Scientist: The binder covers a mostly helical surface near the two ends of its target, a HEPN domain-containing protein from Sphingomonadaceae. It is a 74-residue minibinder with two helices joined by a loop.

Target: MHQAAETAYTCYLLVRSQYVPRSHNLKFLRSLAEDREPRLVEAWPRATKLDRRRFELTKRAYVEARYSAAYVIDNDDLQAIRAAVTSLRDMVATVSREWLEGLRQKAEL

Starting binder: MSELKKAKKAFNRAYKRLEDRFEKMIEFFQEDEEDFDDEFFEQKFFKDYNKFLRRLLKIRRKIKKLRKKEKKKQ

A model of the two together, with the target as the first chain:
Amino acid sequence: MHQAAETAYTCYLLVRSQYVPRSHNLKFLRSLAEDREPRLVEAWPRATKLDRRRFELTKRAYVEARYSAAYVIDNDDLQAIRAAVTSLRDMVATVSREWLEGLRQKAEL
Amino acid sequence: MSELKKAKKAFNRAYKRLEDRFEKMIEFFQEDEEDFDDEFFEQKFFKDYNKFLRRLLKIRRKIKKLRKKEKKKQ
Repeated sequence: MHQAAETAYTCYLLVRSQYVPRSHNLKFLRSLAEDREPRLVEAWPRATKLDRRRFELTKRAYVEARYSAAYVIDNDDLQAIRAAVTSLRDMVATVSREWLEGLRQKAEL
Repeated sequence: MSELKKAKKAFNRAYKRLEDRFEKMIEFFQEDEEDFDDEFFEQKFFKDYNKFLRRLLKIRRKIKKLRKKEKKKQ
């Protein structure tokens, strides 16, 4: 879950900015990506406490899943996090394709 | 128009290579794997993507210069 979300943000940053920070801090990566493409906010909103809690659970999974056998995510949270990751991956693919197509169209003009 | 046409052909070839690498990156990225290896993903895709994009942007700059030159002649 954390690696999938991290990879989605770093993939977008690679495509758009050609710079990928060496960071596993999911919040940092999200802020960089959303700064360049605001539509990424729609994939993982932060308006409610529940949305922010689920993002924090995903962010912490990098450390706690590796080092804590007691780290547990309930089924409702897991399903919502999986849905958010799927939405994020799809949005990244969409906005990245749009950016690449823009590069092609500018050259044709 | 030979120079501009040649540059446009070079751009299309470079774009296709970049697009192919991008789509492979997305395909790998969209697989639902429990043990996603982010170091392998980075090694496999990032260097080549940056290389192909830099080449593409260089050709785009050349096309812009050649169009400017062609406009001046008209």

What does that surface offer?

Colleague: The target's Cys11, Leu14, Val15 and Leu100 provide nonpolar patches, with charged residues such as Glu6, Asp90 and Arg97 nearby. All the structures and outcomes here are computed predictions, judged at the interface, and none is measured. Each step changes the parent, meaning the best binder so far.

Scientist: What happens with Q30R+E31D+F46Y?

Colleague: Predicted affinity is about level. In the first helix, Arg30 forms a salt bridge with the target's Asp90 but also approaches its Arg97, so attraction and repulsion may cancel. Asp31 makes no lasting contact. In the second helix, Tyr46 keeps phenylalanine's contacts with the target's Leu14 and Val20 and adds a hydrogen bond to the Gln18 backbone. The parent stays.

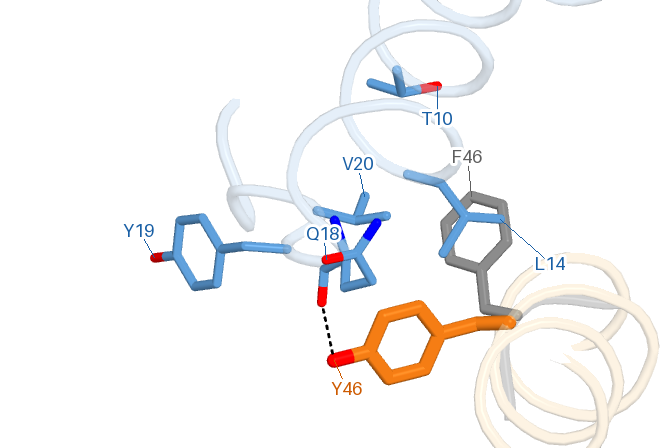
F46Y near the target's Leu14, Gln18 and Val20, with the old side chain gray, the new one orange and target residues blue. Here and below, any dashes link polar atoms that lie close in one sampled model; some don't hold up in repeat predictions, and the text doesn't count them.

Scientist: And F46Y alone?

Colleague: Predicted binding hardly moves, so it isn't adopted. The ring still lies against the target's Leu14 and Val20, while the hydroxyl now bonds to Thr10. That bond may only repay the cost of pulling the hydroxyl out of water.

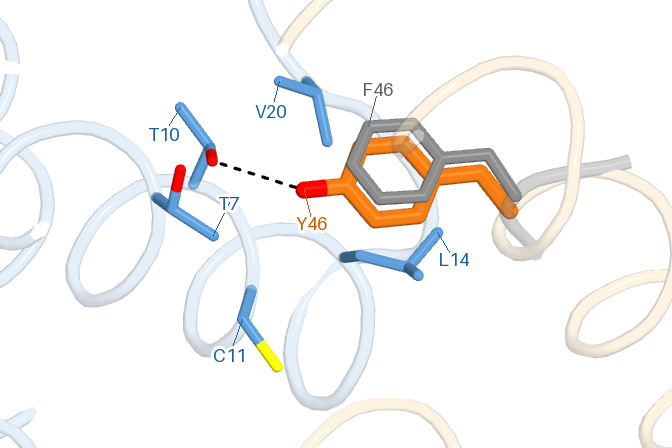
F46Y beside the target's Thr10, Leu14 and Val20.

Scientist: What about F29L, late in the first helix?

Colleague: It is predicted to improve binding and is carried forward. Leucine keeps the ring's contacts with the target's Thr7, Ala8 and Arg89, including the backbone hydrogen bond to Arg89, and also reaches Cys11. A smaller, branched side chain probably fits better between these target helices.

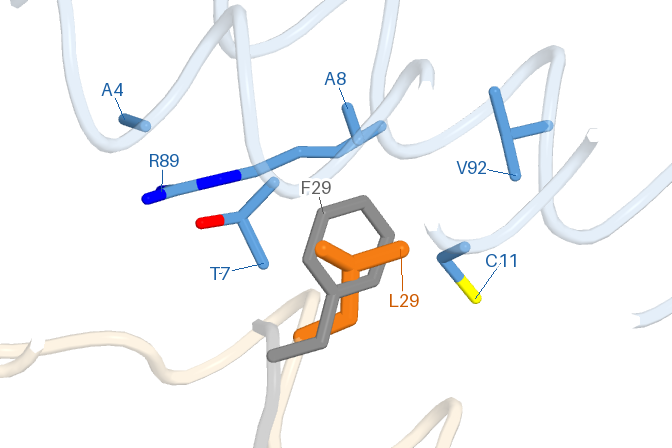
F29L among the target's Thr7, Ala8, Cys11 and Arg89.

Scientist: How does Y15H+L29Y+L56F fare?

Colleague: Predicted affinity falls sharply, and we keep the parent. No reliable bound arrangement emerges, so I can only reason from the old contacts. In the first helix, Tyr15 lies against the target's Leu100 and Arg104 and bonds to the Leu100 backbone, which shorter histidine may not reach. Tyrosine could crowd the site of binder Leu29, while Leu56, in the second helix, only grazes the target's Leu103. Any of them could be responsible.

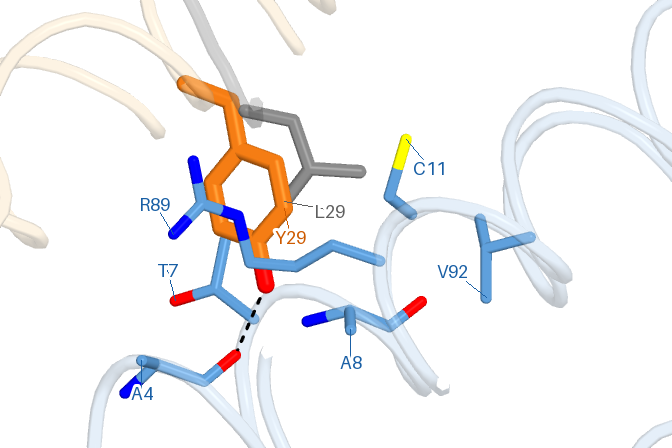
L29Y near the target's Thr7, Ala8, Cys11 and Arg89.

Scientist: What does Y15E+E19L+Q30P+F46L do?

Colleague: It is predicted to impair binding severely and is dropped. Binder Glu15 gains a salt bridge with the target's Arg104 but gives up tyrosine's hold on Leu100, which binder Leu19 now touches. Pro30 loses glutamine's hydrogen bond to the target's Asp90 and may distort the first helix, since neighbouring Leu29 lets go of the target's Ala8 and Arg89. Binder Leu46 keeps the target's Leu14 but loses Val20. The gains apparently cannot cover the losses.

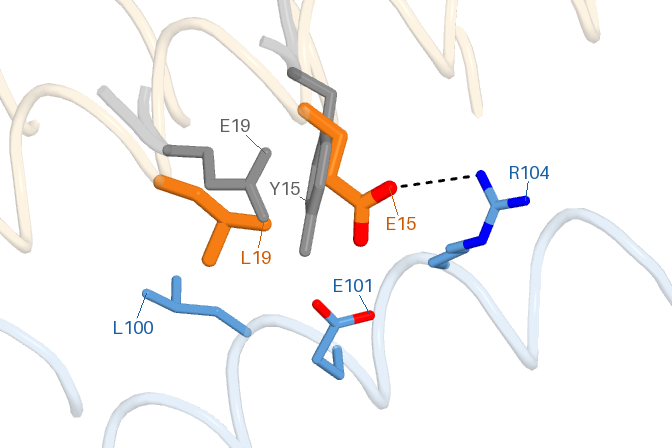
Y15E and E19L facing the target's Leu100, Glu101 and Arg104.

Scientist: And D37N+E42K+N50R?

Colleague: Predicted affinity rises, making this the parent. In the second helix, Glu42 has no persistent partner in the outgoing parent, whereas lysine forms a salt bridge with the target's Glu6 and rests against Thr7. Arg50 extends beyond asparagine's reach to lie along the target's Leu14 and bond to the Gln18 backbone. Asn37, in the loop, makes no stable contact. The long basic side chains are plausible contributors, though neither is tested alone.

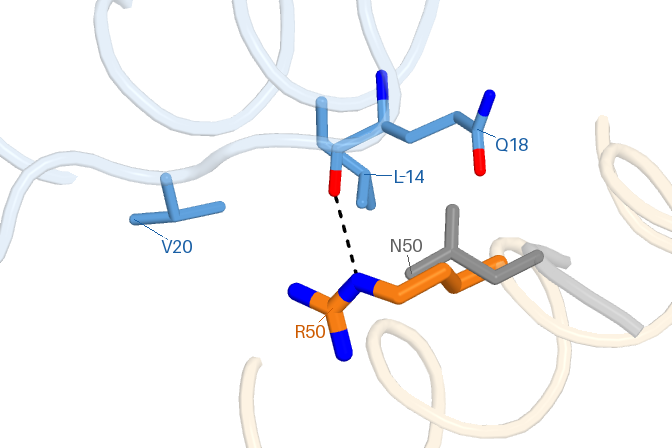
N50R beside the target's Leu14, Gln18 and Val20.

Scientist: What comes of F22Q+L29E+F36Y+Y49E?

Colleague: Predicted affinity drops steeply, with no trustworthy placement of the binder, so the parent stands. In the parent, first-helix Phe22 covers the target's Val15, Ser96, Arg97 and Leu100. Binder Leu29 meets the target's Cys11, loop residue Phe36 meets Thr7, and second-helix Tyr49 covers Leu14 and Val15. Polar or charged replacements would be costly to bury at these largely nonpolar sites, which may explain the loss.

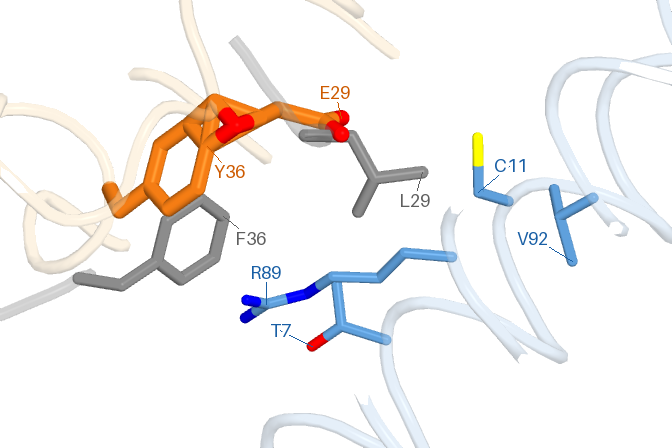
L29E and F36Y, laid onto the parent's pose, near the target's Thr7, Cys11 and Arg89.

Scientist: What about R60N, in the second helix?

Colleague: Predicted binding is essentially unchanged, and arginine stays. It only brushes the target's Leu103 in this parent, and asparagine only brushes Ala107, so little seems to be at stake.

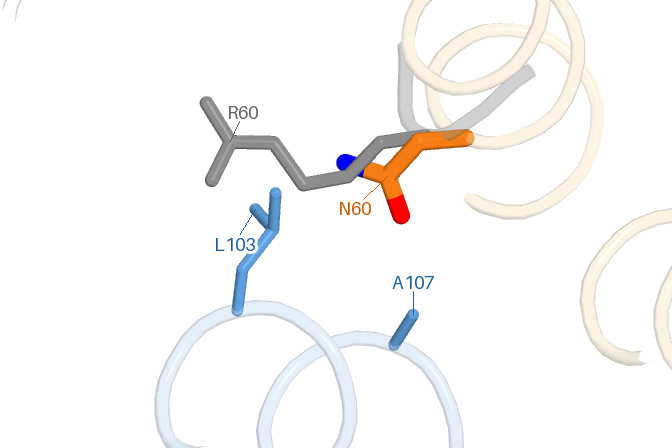
R60N near the target's Leu103 and Ala107.

Scientist: How about L18I+K42R+F46M+R50F?

Colleague: That is predicted to impair binding greatly and is set aside. In the first helix, Ile18 largely loses leucine's contact with the target's Leu100. Binder Arg42 keeps the salt bridge to the target's Glu6 but leaves Thr7. Met46 touches the target's Leu14 and Val20 but loses Thr10 and Cys11. Phe50 rests against the target's Gln18, without arginine's hydrogen bond or Leu14 contact. Several small losses may add up.

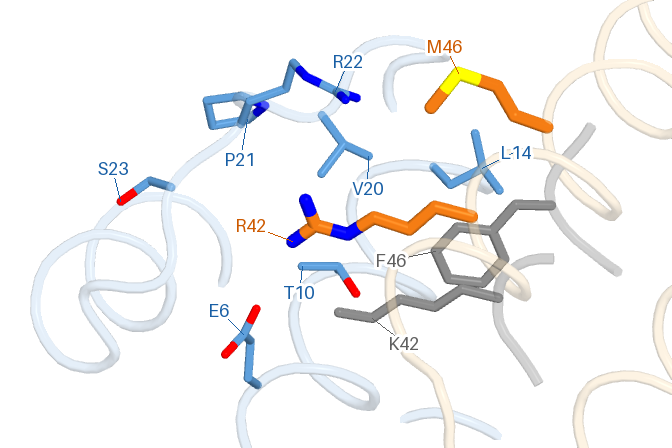
K42R and F46M near the target's Glu6, Thr10, Leu14 and Val20.

Scientist: And I63P?

Colleague: Predicted affinity falls a long way, so isoleucine stays. It only skims the target's Ala107, yet the variant has no dependable docked structure. Proline lacks the backbone hydrogen a helix needs, so it probably disrupts the binder's second helix.

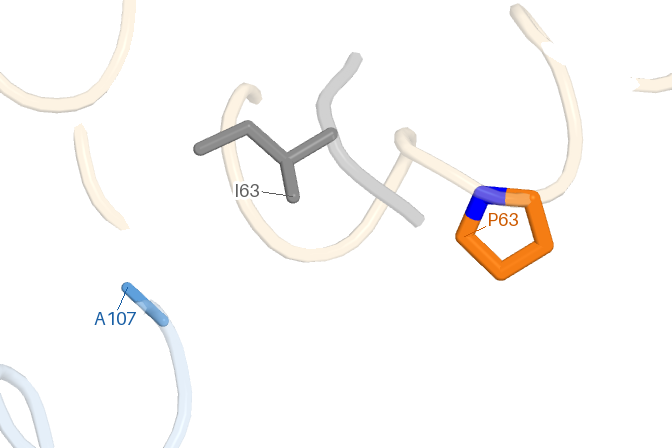
I63P, laid onto the parent's pose, near the target's Ala107.

Scientist: What does D38G do in the loop?

Colleague: It leaves predicted affinity much the same and isn't kept. Aspartate's contacts with the target's Gln3 and Thr7 give way to a backbone hydrogen bond with Gln3. Binder Phe36 gains the target's Ala4, while binder Leu29 loses its packing against Arg89. The loop seems to rearrange without net benefit.

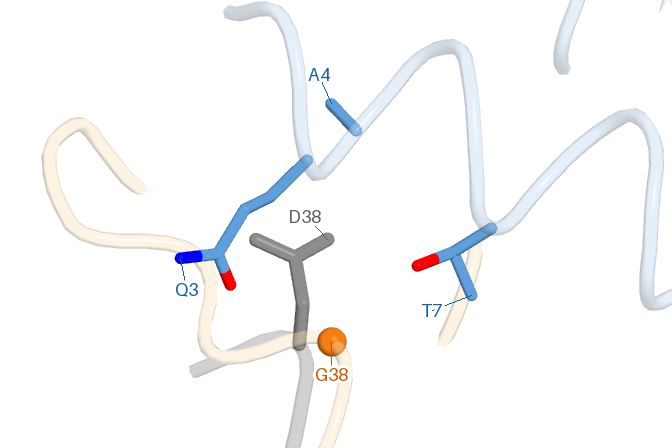
D38G near the target's Gln3, Ala4 and Thr7.

Scientist: What about N12R+E31A+D32G+Y49F?

Colleague: It is predicted to improve binding and becomes the parent. Binder Phe49 still covers the target's Leu14 and Val15, though tyrosine's hydrogen bond to the Val15 backbone is gone. In the first helix, Arg12 only grazes the target's Glu108 and Ala31 holds nothing, while Gly32 in the loop brushes Arg89. Elsewhere, binder Tyr15 gains a bond to the target's Glu101 backbone and Leu53 reaches Val15, though binder Leu18 loses Leu100. Closer packing or shedding acidic side chains might help, but no single change can be credited.

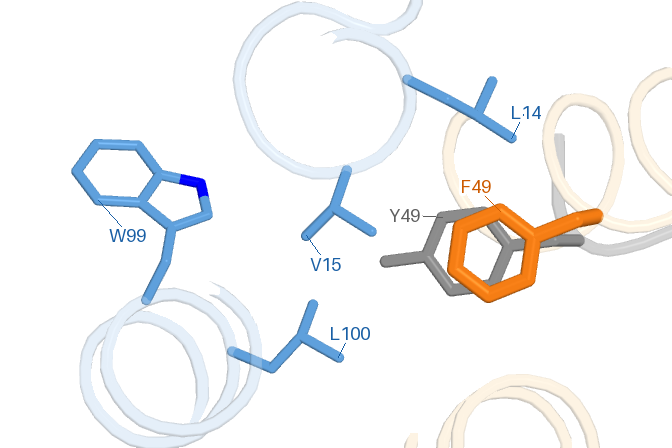
Y49F beside the target's Leu14, Val15, Trp99 and Leu100.

Scientist: How does E23W+L53N+R54W+R60M turn out?

Colleague: Predicted affinity falls, and the parent remains. First-helix Trp23 lies against the target's Arg97 but forfeits glutamate's salt bridge. In the second helix, Asn53 trades leucine's packing with the target's Val15 and Gln18 for bonds to the Leu14 and Val15 backbone. Trp54 settles against the target's Gln18, and Met60 against Leu103, Lys106 and Ala107. The lost charge pair and leucine packing may outweigh these additions.

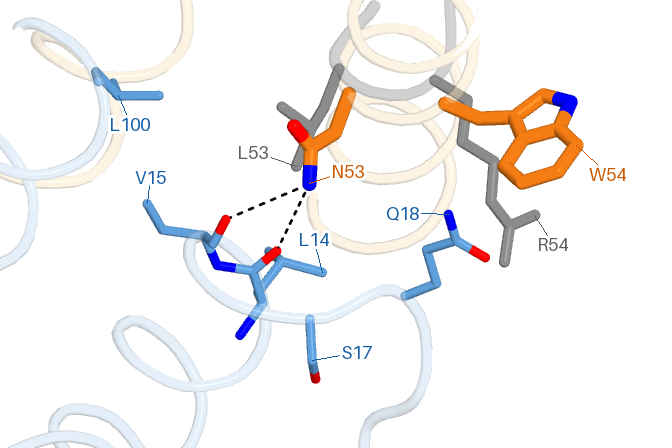
L53N and R54W near the target's Leu14, Val15 and Gln18.

Scientist: And E34I, in the loop?

Colleague: Predicted binding is about equal, so glutamate stays. Neither side chain engages the target. Binder Arg50 loses its bond to the target's Gln18 backbone, at no evident cost.

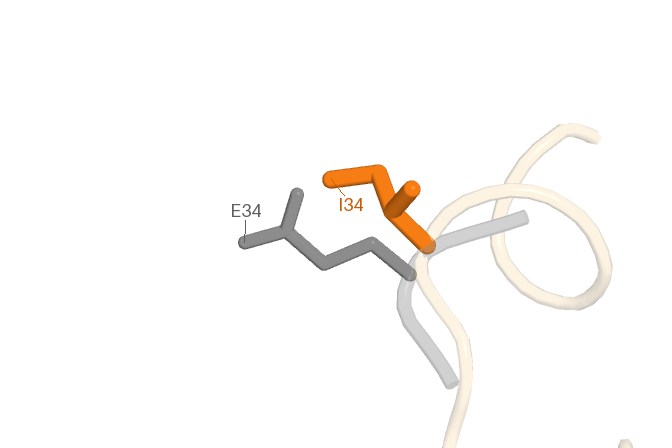
E34I, with no target residue close enough to be drawn.

Scientist: What about R67K, late in the second helix?

Colleague: Predicted affinity holds steady, and the change isn't adopted. Arginine bonds to the backbone of the target's Lys106, Ala107 and Leu109 and lies against Leu109. Lysine keeps the Lys106 and Leu109 bonds, and binder Lys8 gains one to the Glu108 backbone. Either basic side chain seems able to cap this end of the target helix.

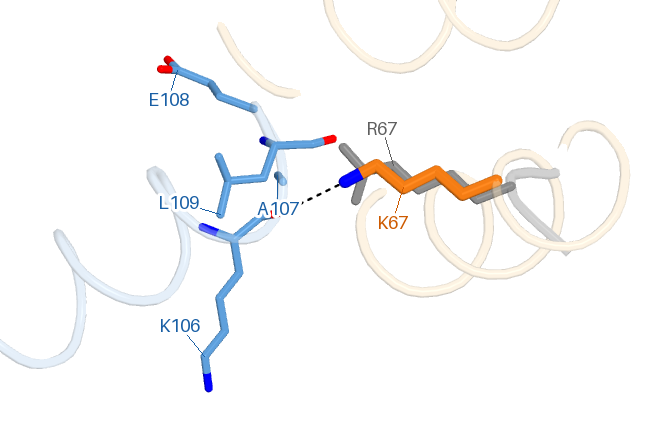
R67K beside the target's Lys106, Ala107, Glu108 and Leu109.

Scientist: What happens with M25Q, in the first helix?

Colleague: It is predicted to impair binding, so methionine stays. Both side chains touch the target's Cys11, so the contacts alone don't explain it. A polar amide probably suits this nonpolar patch less well.

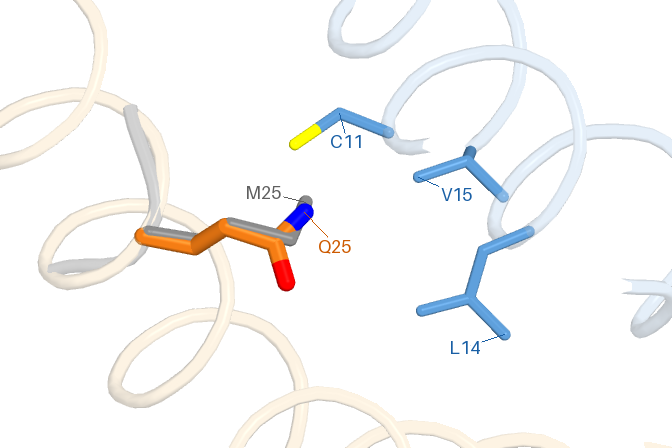
M25Q facing the target's Cys11, Leu14 and Val15.

Scientist: And Q30K?

Colleague: There is no clear shift in predicted affinity, and glutamine stays. Its hydrogen bond to the target's Asp90 becomes a salt bridge, and lysine also lies against Arg89. Water and that neighbouring positive charge may blunt the benefit.

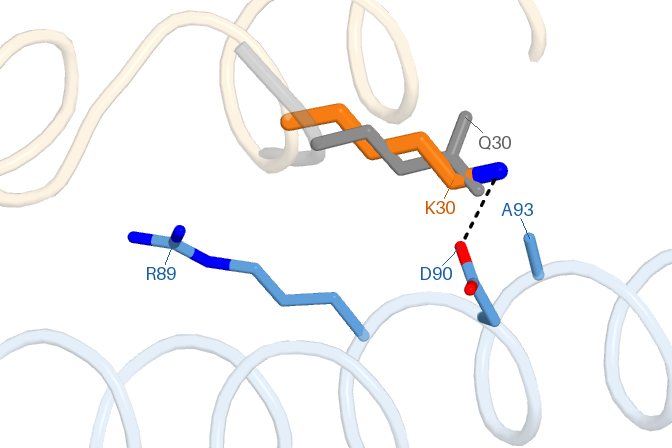
Q30K near the target's Arg89, Asp90 and Ala93.

Scientist: What does R60K do?

Colleague: Predicted binding is much as before, so the parent stays. Arginine here touches the target's Leu103, close to the like-charged Lys106, and lysine lies against both. As with asparagine, the position seems tolerant.

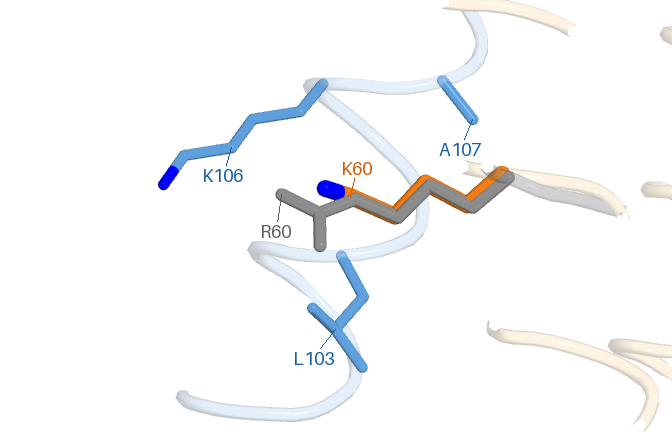
R60K near the target's Leu103, Lys106 and Ala107.

Scientist: Which design comes out best overall?

Colleague: The one carrying N12R+F29L+E31A+D32G+D37N+E42K+Y49F+N50R. Its predicted binding is far better than the start's, and its interface is modelled with confidence.

Final binder: MSELKKAKKAFRRAYKRLEDRFEKMIEFLQAGEEDFNDEFFKQKFFKDFRKFLRRLLKIRRKIKKLRKKEKKKQ

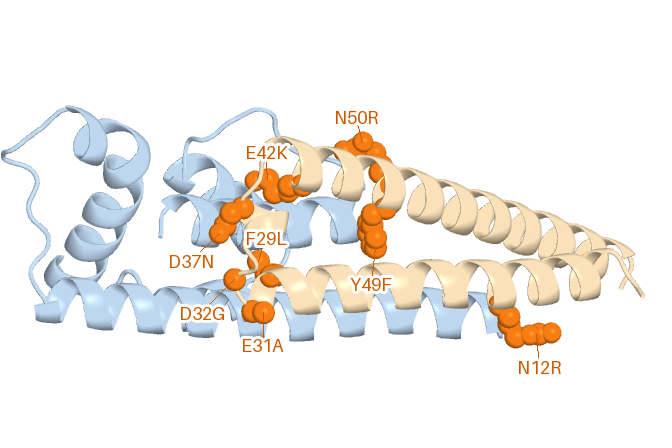
The whole final complex, with the target pale blue, the binder pale orange and side chains that differ from the start as orange spheres.

Scientist: So what does this target want from a binder?

Colleague: The predictions favor nonpolar cover for the target's Cys11, Leu14, Val15 and Leu100. Single changes support leucine over phenylalanine at binder position 29 and methionine over glutamine at 25, and allow either phenylalanine or tyrosine at 46. Binder Phe11, Tyr15, Phe22, Phe36, Phe49 and Leu53 supply much of the remaining packing, though none is tested alone.

Around that core, the favored design pairs binder Glu23 with the target's Arg97 and Gln30 with Asp90. It places long basic side chains at 42, near the target's Glu6 and Thr7, at 50, by the Gln18 backbone, and at 67, by the target's chain end. Binder positions 34, 38 and 60 tolerate the single changes tried.

The predictions argue against proline within the helices and polar replacements in the core. They also suggest that an extra hydrogen bond or salt bridge is not enough in itself to improve a design.